# Substitutions in a nanobody designed against Holliday junction resolvase

The target is Holliday junction resolvase: MKPQSAKAKGRSLQKWVCEKIAEVTGLEWGKDKPIESRPSGQSGTDVRLEDQVLKIFPFSVECKFQERWKIPQWIEQAKANKIEGTNWLLICKQSRQPPIVILEAEAFFDILKKAKMGVDG

The starting nanobody, numbered sequentially rather than by an antibody scheme, is: QVKLQESGGGLVQPGGSLRLSCASSVPLFKFSLVGWYRQAPGKQRELVAGINLLGTTFYADSVKGRFTISRDDAKNTVFLQMNSLTTEDTAVYYCNAKLYRSGKFEHYWGQGTQVTVSS

The predicted pose of the binder on its target:
């Protein structure tokens, strides 16, 4: 199998994230849809979310598909692109590895408190 | 094969209540959104209520405050509690499930259950 270009890898990860958001929210993704992958060379978050999505998925997503990771620099980029009122998410991937998510630890526990763990009680 | 089977329809007087059920042949967590549509004679099918994987509920304006959607994942069943029914609620009610696959949502439909509200 031919290795993907760096641009194709980045686009594939953004697509995957858009699909996951669509899957859990039930909202459409694609060009001019509530969930959209931001084209290369545009400023802003890697995944563009309309207000209707942000009300139920209040996250600003930054995507990095690279073999060597620059976590501190990527966190600063995620913070710089973050929409006010959201938490930043940094989605990182290496070839042949599952994507992982990095977020502030406080944000993670706040999410759990608000969700009440989604079980009885 | 995804199969959805509605039950709980029937005849009820105005102001009455009914509870619709939709049993799924597959686990509900496979669907991005499950819910109910309705179609009155001569009218287009319209969304009534939905519930997604995050537990977010959606309601048509005409039923807010009167109808409640819920899901029981252990029973693979979606419910619609319908209170304060009026003749305007008379319709065939269809269970619907959205499955995200191959870049788009695919819809699965039940056969429908008749709800008739009349004095």
């Amino acid at each position: 199998m031919k290795p993907q270009s760096a641009k194709a890898k980045g686009r594939s990860l953004q697509k995957w994230v858009c699909e996951k958001i669509a899957e859990v929210t039930g909202l459409e993704w694609g060009k001019d849809k509530p969930i959209e992958s931001r084209p290369s060379g545009q400023s802003g978050t890697d995944v563009r979310l309309e207000d209707q999505v942000l009300k139920i998925f209040p996250f600003s997503v930054e995507c990095k598909f690279q073999e060597r990771w620059k976590i501190p620099q990527w966190i600063e980029q995620a913070k710089a692109n973050k929409i006010e009122g959201t938490n930043w998410l940094l989605i990182c991937k290496q070839s042949r590895q599952p994507p992982i998510v990095i977020l502030e630890a406080e944000a993670f526990f706040d999410i759990l408190k608000k969700a009440k763990m989604g079980v009885d009680g | 094969q995804v199969k959805l089977q509605e039950s709980g329809g029937g005849l009820v007087q105005p102001g009455g209540s009914l509870r619709l059920s939709c049993a799924s042949s597959v686990p509900l967590f496979k669907f991005s959104l499950v819910g109910w549509y309705r179609q009155a004679p001569g009218k287009q099918r319209e969304l009534v209520a939905g519930i997604n994987l995050l537990g977010t509920t959606f309601y048509a304006d005409s039923v807010k405050g009167r109808f409640t959607i819920s899901r029981d994942d252990a029973k693979n069943t979606v419910f619609l509690q319908m209170n304060s029914l009026t003749t305007e609620d008379t319709a065939v009610y269809y269970c619907n499930a959205k499955l995200y696959r191959s870049g788009k949502f695919e819809h699965y439909w039940g056969q429908g259950t008749q709800v008739t509200v009349s004095s």

All structures and binding outcomes here come from computation, and none has been measured.

## Mutant 1

What happens when the nanobody has tryptophan in place of Leu54, in CDR2?

Prediction: The mutant is expected to bind far more weakly, so the starting design remains the parent sequence. Leu54 rests against the target's Val24, whereas the tryptophan version has no reliably modelled complex. The large indole ring may not fit where leucine does.

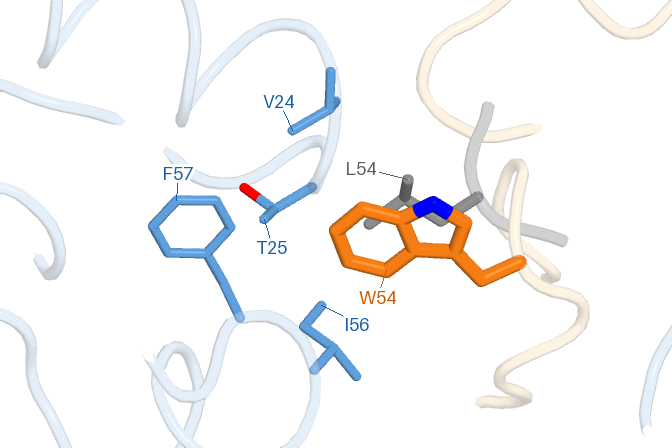
Tryptophan in place of Leu54 near target Val24, Thr25, Ile56 and Phe57, with the old side chain gray, the new one orange and target residues blue. Only one of the repeated predictions is pictured each time, with dashes for its possible hydrogen bonds; some don't hold up in repeat predictions, and the text doesn't count them.

## Mutant 2

How does the binder fare with threonine in place of Phe105, in CDR3?

Prediction: It underperforms badly in silico and is set aside. The phenylalanine ring lies across target Ala22, Gly26, Leu27 and Glu28. With threonine no convincing binding mode emerges, perhaps because a short, branched side chain cannot cover that stretch.

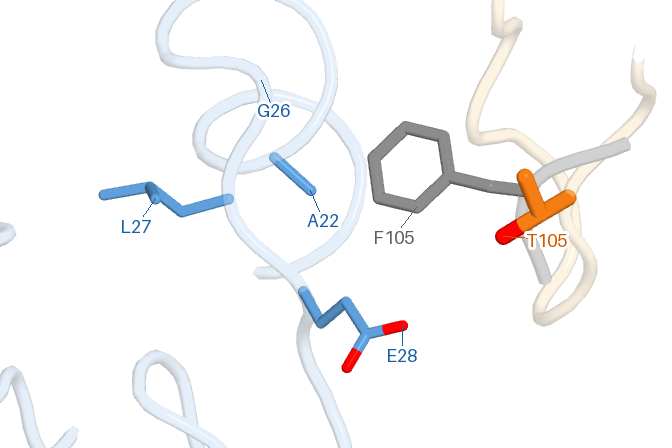
Threonine in place of Phe105, with target Ala22, Gly26, Leu27 and Glu28.

## Mutant 3

What about leucine in place of Phe105 at the same binder position?

Prediction: Leucine is also expected to hurt greatly, and the parent sequence stands. The ring's contacts with target Ala22 and the Gly26 to Glu28 loop give way to an uncertain placement. Since leucine is hydrophobic too, the position seems to need something more, plausibly a flat ring.

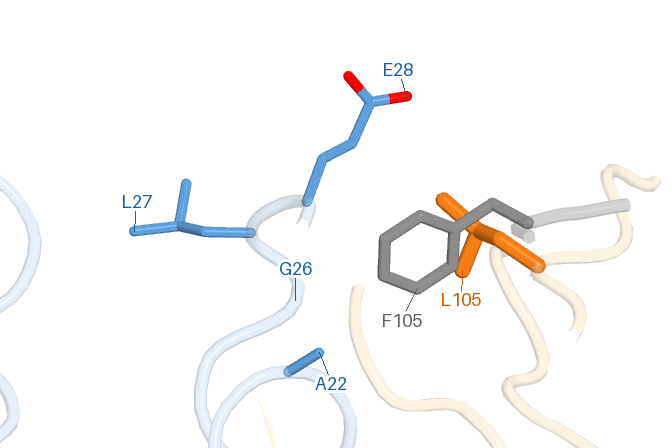
Leucine in place of Phe105, beside target Ala22, Gly26, Leu27 and Glu28.

## Mutant 4

What is the effect of isoleucine in place of Asn52, in CDR2?

Prediction: The substitution is predicted to be harmless, but brings no gain and is not kept. Asn52 touches target Thr25 and hydrogen-bonds to its backbone. Isoleucine gives up that bond while contacting both Thr25 and target Ile56, so added nonpolar contact may offset the loss.

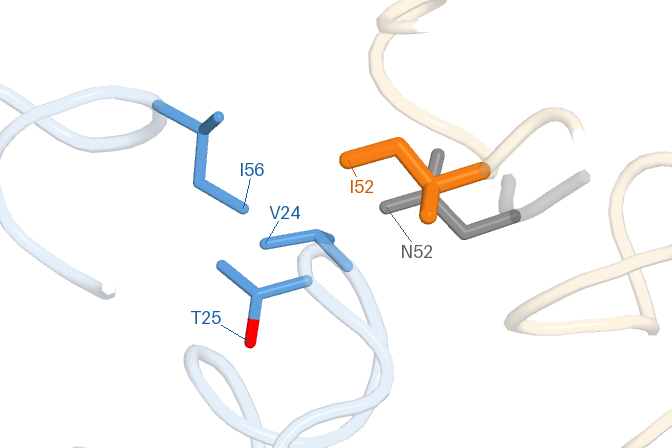
Isoleucine in place of Asn52, with target Val24, Thr25 and Ile56.

## Mutant 5

Suppose CDR1 has methionine in place of Leu33, while CDR3 has phenylalanine in place of Tyr100 and histidine in place of Phe105. What follows?

Prediction: This mutant outperforms the starting design in silico and becomes the parent sequence. Leu33 has no lasting contact, but Met33 reaches target Gly26. Tyr100 lies against target Glu19 and Trp29 and hydrogen-bonds to the latter. Phe100 loses the bond, keeps both neighbours and adds Ala22 and Glu23 on the target helix.

His105 retains the contacts with target Ala22, Gly26 and Glu28, drops Leu27, and forms hydrogen bonds to Glu28 and the Ala22 backbone. The backbone of binder Gly103 also gains a hydrogen bond to target Trp29. Histidine plausibly suits this partly polar site by combining a flat ring with hydrogen-bonding nitrogens, though no single substitution can take the credit.

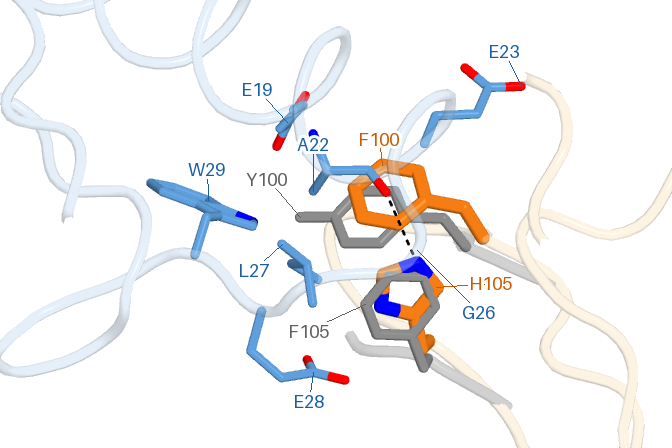
Histidine in place of Phe105 and phenylalanine in place of Tyr100, among target residues including Glu19, Ala22, Glu28 and Trp29.

## Mutant 6

How does tyrosine in place of Leu53, in CDR2, affect binding?

Prediction: Binding is predicted to be weaker, and leucine stays. Both side chains sit against target Val24, so the contacts do not explain the difference. A rigid, hydroxyl-bearing ring may match this small nonpolar spot less well than an aliphatic chain.

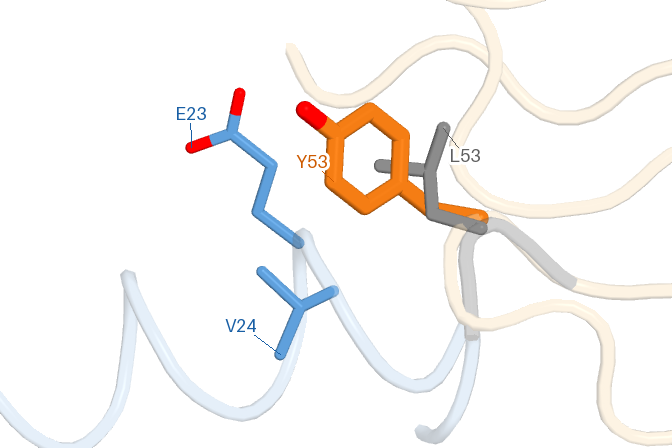
Tyrosine in place of Leu53, next to target Glu23 and Val24.

## Mutant 7

What comes of isoleucine in place of Val34, in CDR1, together with lysine in place of Thr57, in CDR2?

Prediction: The pair is expected to help, and both join the parent sequence. Neither position holds a steady contact with the target in this comparison, before or after, so direct contacts leave the gain unexplained. Isoleucine might adjust the nanobody's own packing, and lysine might complement a site rich in acidic residues, but their effects are not separated.

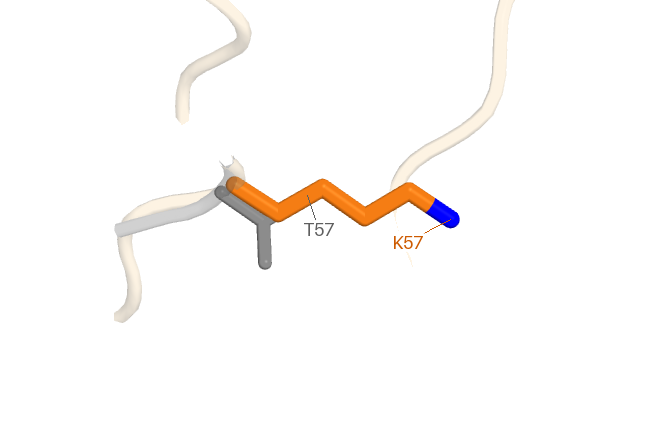
Lysine in place of Thr57, with no target residue near enough to draw.

## Mutant 8

How does leucine in place of Thr56, in CDR2, compare with the parent sequence?

Prediction: It underperforms by a wide margin in silico and is discarded. Leucine touches target Ile56 just as threonine does, but elsewhere binder Lys98 loses the salt bridge it makes to target Glu28 in the parent sequence. The larger side chain may alter how the nanobody sits, at a cost to CDR3.

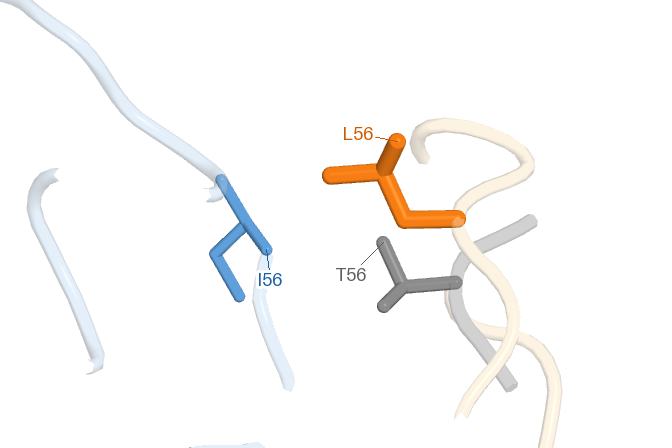
Leucine in place of the binder's Thr56, beside the target's Ile56.

## Mutant 9

Consider methionine in place of Thr56, in CDR2, and tyrosine in place of Gly103, in CDR3. What is the result?

Prediction: The combination is predicted to be very harmful and is not adopted. In the parent sequence, Thr56 meets target Ile56 and the Gly103 backbone hydrogen-bonds to target Trp29. The mutant cannot be placed with confidence. Methionine could crowd its site, or tyrosine could disfavor a loop shape that glycine allows.

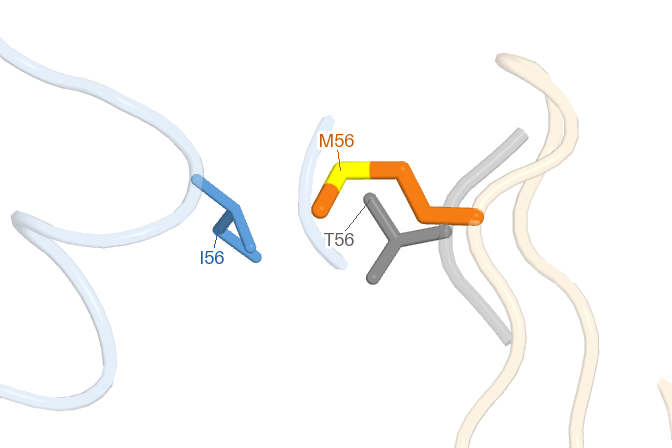
Methionine in place of Thr56 near target Ile56, overlaid on the pose of the parent sequence.

## Mutant 10

What if CDR2 carries tyrosine in place of Leu53 and threonine in place of Leu54?

Prediction: Much weaker binding is expected, so both leucines remain. In the parent sequence they share target Val24, and Leu53 also touches target Glu23. Their replacements only graze Val24, which suggests that close nonpolar cover of this valine matters.

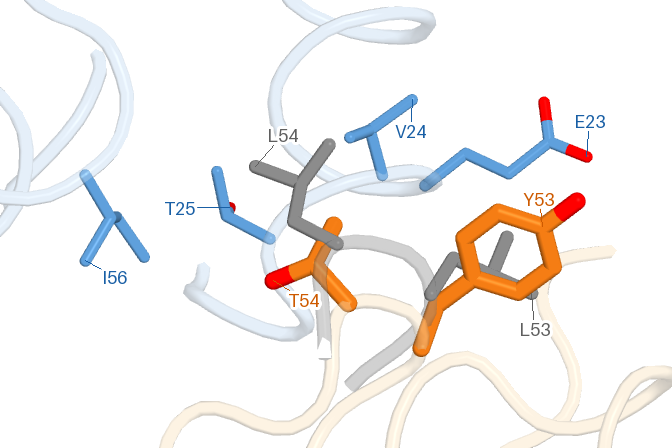
Tyrosine in place of Leu53 and threonine in place of Leu54, with target Glu23, Val24, Thr25 and Ile56.

## Mutant 11

How does the nanobody respond to glycine in place of Asn52 and threonine in place of Phe100?

Prediction: It falls far short of the parent sequence in silico and is dropped. Asn52 hydrogen-bonds to the target's Thr25 backbone, and Phe100 spans target Glu19, Ala22, Glu23 and Trp29. Without them, no dependable complex is modelled. Trimming side chains from both CDR2 and CDR3 probably removes too much contact, though each one's share is unknown.

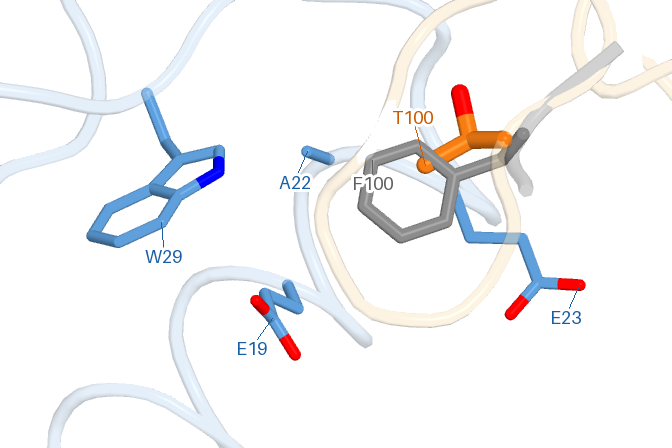
Threonine in place of Phe100, laid onto the earlier pose with target Glu19, Ala22, Glu23 and Trp29.

## Mutant 12

What do aspartate in place of Asn52, in CDR2, and arginine in place of Lys98, in CDR3, do together?

Prediction: They are expected to hurt severely, and neither is retained. Lys98 hydrogen-bonds to the target's Gly26 backbone and pairs with its Glu28, while Asn52 bonds to the backbone of target Thr25. The mutant's position on the target is uncertain. Aspartate may be repelled by the acidic surface, and arginine, although still positive, may be too bulky for lysine's site.

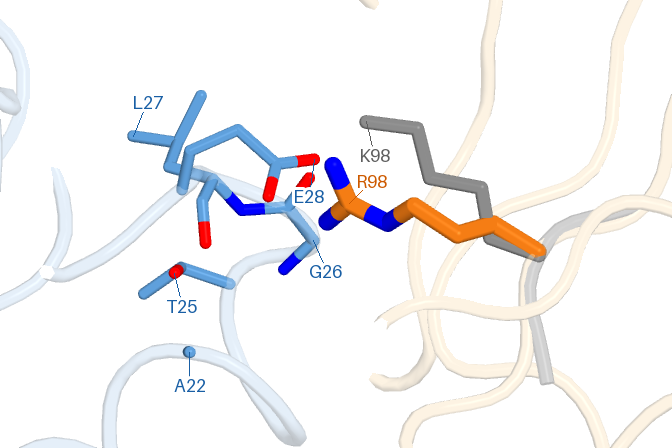
Arginine in place of Lys98, superimposed on the earlier pose with target Ala22, Thr25, Gly26, Leu27 and Glu28.

## Mutant 13

What changes with methionine in place of Leu53, in CDR2?

Prediction: The mutant is predicted to bind more tightly and becomes the parent sequence. Methionine preserves leucine's contacts with target Glu23 and Val24, and its backbone now hydrogen-bonds to the backbone of Val24. A flexible, unbranched side chain may let the two main chains approach in a way that leucine and tyrosine do not.

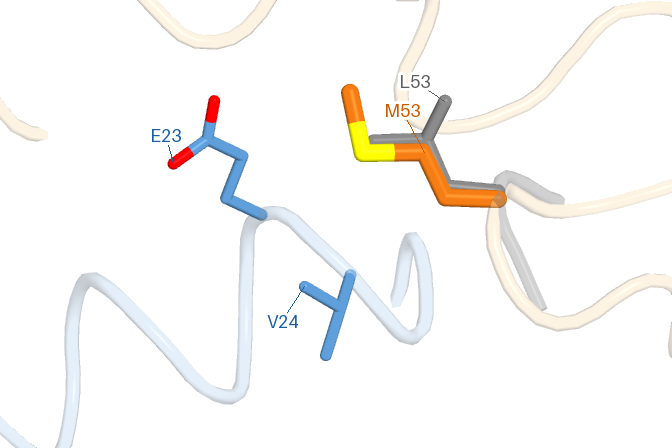
Methionine in place of Leu53, beside target Glu23 and Val24.

## Mutant 14

Take a binder with leucine in place of Met33, leucine in place of Asn52 and phenylalanine in place of Met53. How does it perform?

Prediction: It underperforms heavily in silico, leaving the parent sequence unchanged. The original residues supply the contact with target Gly26 and the hydrogen bonds to the target backbone at Thr25 and Val24. No trustworthy arrangement is found for the mutant. A ring at binder position 53 recalls the unfavorable tyrosine there, but any of the substitutions could contribute.

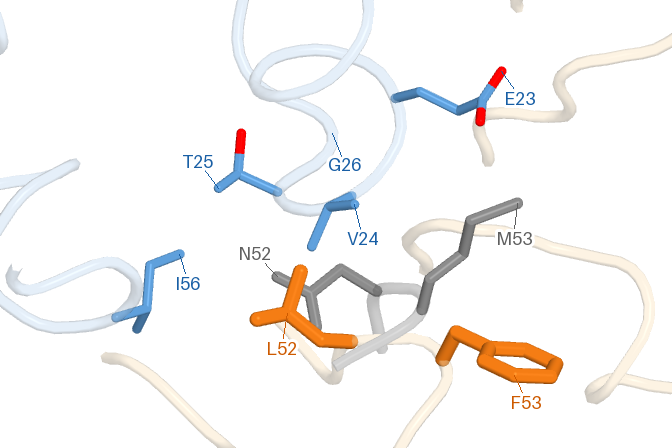
Leucine in place of Asn52 and phenylalanine in place of Met53, with target Glu23 to Gly26 and Ile56.

## Mutant 15

What happens with serine in place of each of the binder's Asn52, Thr56 and His105?

Prediction: The set is predicted to be strongly harmful and is left behind. Ser52 still touches target Thr25 but lacks the backbone hydrogen bond, and Ser56 still meets target Ile56. Ser105 sustains none of histidine's contacts with target Ala22, Gly26 and Glu28.

The nanobody also shifts. Its Lys98 loses hold of target Gly26 and Glu28, and its Phe100 leaves target Glu19 while picking up Gly26 and Leu27. Together, the serines appear too short to keep the interface in register.

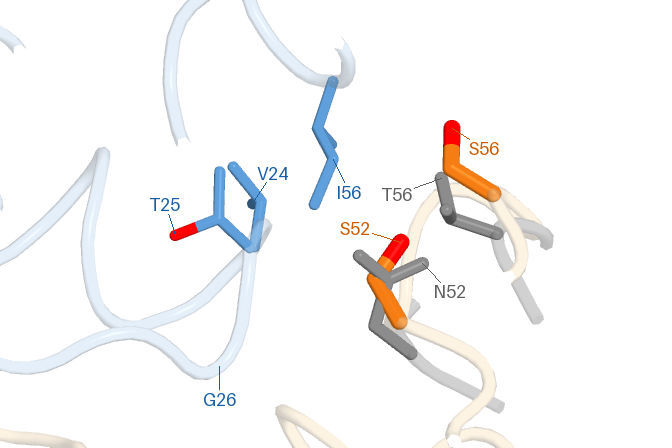
Serine in place of Asn52 and of Thr56, with target Val24, Thr25, Gly26 and Ile56.

## Mutant 16

What is the outcome of lysine in place of Ser32, in CDR1?

Prediction: Far weaker binding is predicted, and serine is kept. Ser32 nestles against target Glu23 and hydrogen-bonds to its backbone, whereas the lysine mutant has no well-defined docking position. Despite the nearby negative charge, this spot probably has room only for a small side chain.

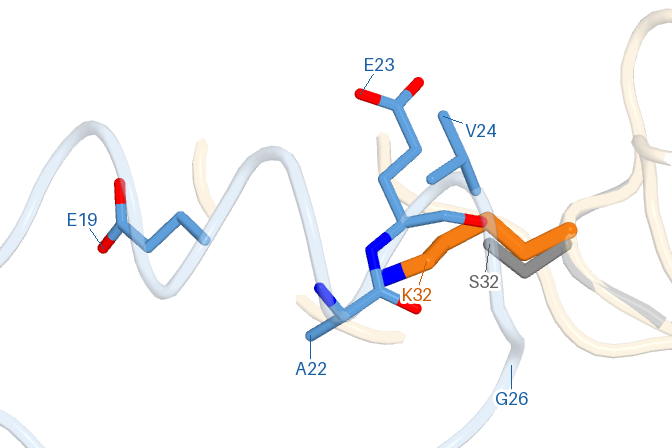
Lysine in place of Ser32, overlaid on the earlier pose with target Glu19, Ala22, Glu23, Val24 and Gly26.

## Mutant 17

How do glycine in place of Asn52 and tyrosine in place of Phe58, both in CDR2, affect the design?

Prediction: They are expected to hurt considerably and are not carried forward. Glycine loses asparagine's contact and hydrogen bond with target Thr25, and tyrosine loses phenylalanine's faint contact with target Thr25 and Ile56. Binder Leu54 newly reaches target Ile56, but Ser32 and Met33 stop packing against target Glu23 and Gly26, respectively, and Met53 loses its backbone bond to target Val24. The disturbance thus seems to spread from CDR2 into CDR1.

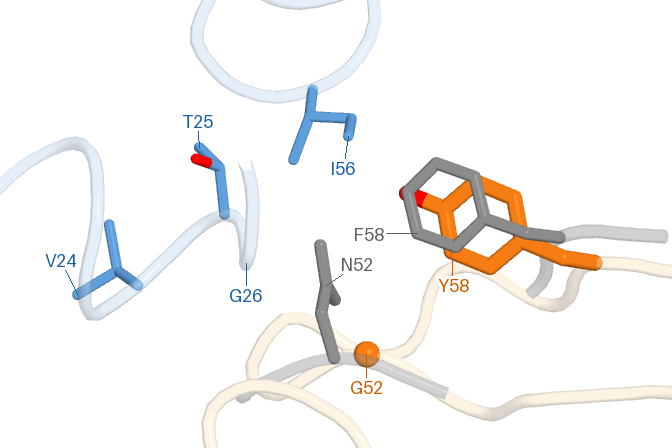
Glycine in place of Asn52 and tyrosine in place of Phe58, with target Val24, Thr25, Gly26 and Ile56.

## Mutant 18

What if the binder has serine in place of Asn52, aspartate in place of Gly55 and lysine in place of Gly103?

Prediction: The mutant greatly underperforms in silico, and the parent sequence stands. Before the change, Asn52 and the Gly103 backbone hydrogen-bond to target Thr25 and Trp29, respectively, and Gly55 brushes target Asp120. Afterward the complex cannot be modelled reliably. Repulsion between the two aspartates is one possible cause, as is the loss of glycine's backbone freedom.

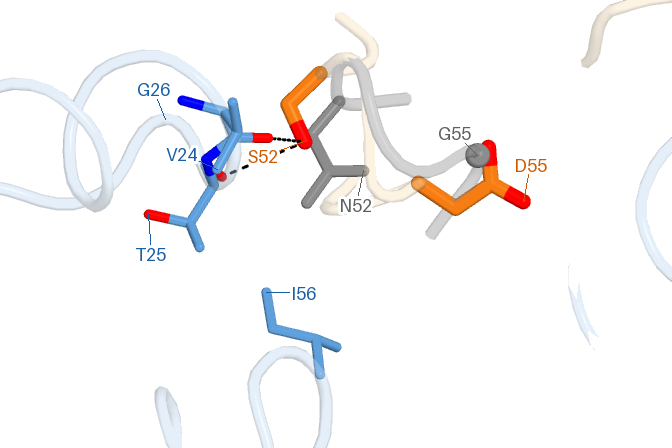
Serine in place of Asn52 and aspartate in place of Gly55, with target Val24, Thr25, Gly26 and Ile56.

## What the predictions favor

The best design overall is mutant 13: QVKLQESGGGLVQPGGSLRLSCASSVPLFKFSMIGWYRQAPGKQRELVAGINMLGTKFYADSVKGRFTISRDDAKNTVFLQMNSLTTEDTAVYYCNAKLFRSGKHEHYWGQGTQVTVSS

It differs from the start by Met33, Ile34, Met53, Lys57, Phe100 and His105, and is predicted to bind far more tightly. Its confidently modelled interface includes a salt bridge from Lys57 to target Asp120, which is not evident when that lysine first appears.

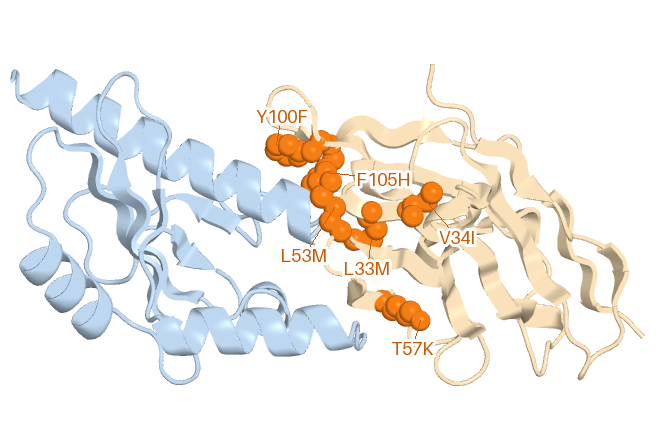
The whole final complex, with the target pale blue, the binder pale orange and side chains that differ from the start as orange spheres.

The predictions favor a binder that follows the end of the target's Glu19 to Thr25 helical stretch and the loop running on to Trp29, hydrogen-bonding to backbone along the way. In CDR3, that means an aromatic ring at 100 against the helix, a flat ring at 105 (histidine in the best combination), and lysine at 98 for target Gly26 and Glu28. Binder Gly103 meets target Trp29 through its backbone.

In CDR1 and CDR2, the favored pattern is a small hydrogen-bonding residue at 32, methionine at 53 and leucine at 54 around target Val24, and compact threonine at 56. Position 52 accepts asparagine or isoleucine, at least in the starting design. Binder Met33 and Lys57 add contacts, though their predicted benefit is seen only alongside other substitutions.

The clearest things to avoid are large rings at 53 or 54, threonine or leucine at 105, lysine at 32 and leucine at 56. Shrinking 52 or 100, adding aspartate to CDR2, and replacing Lys98 or Gly103 also look unfavorable, but that evidence comes only from combined substitutions.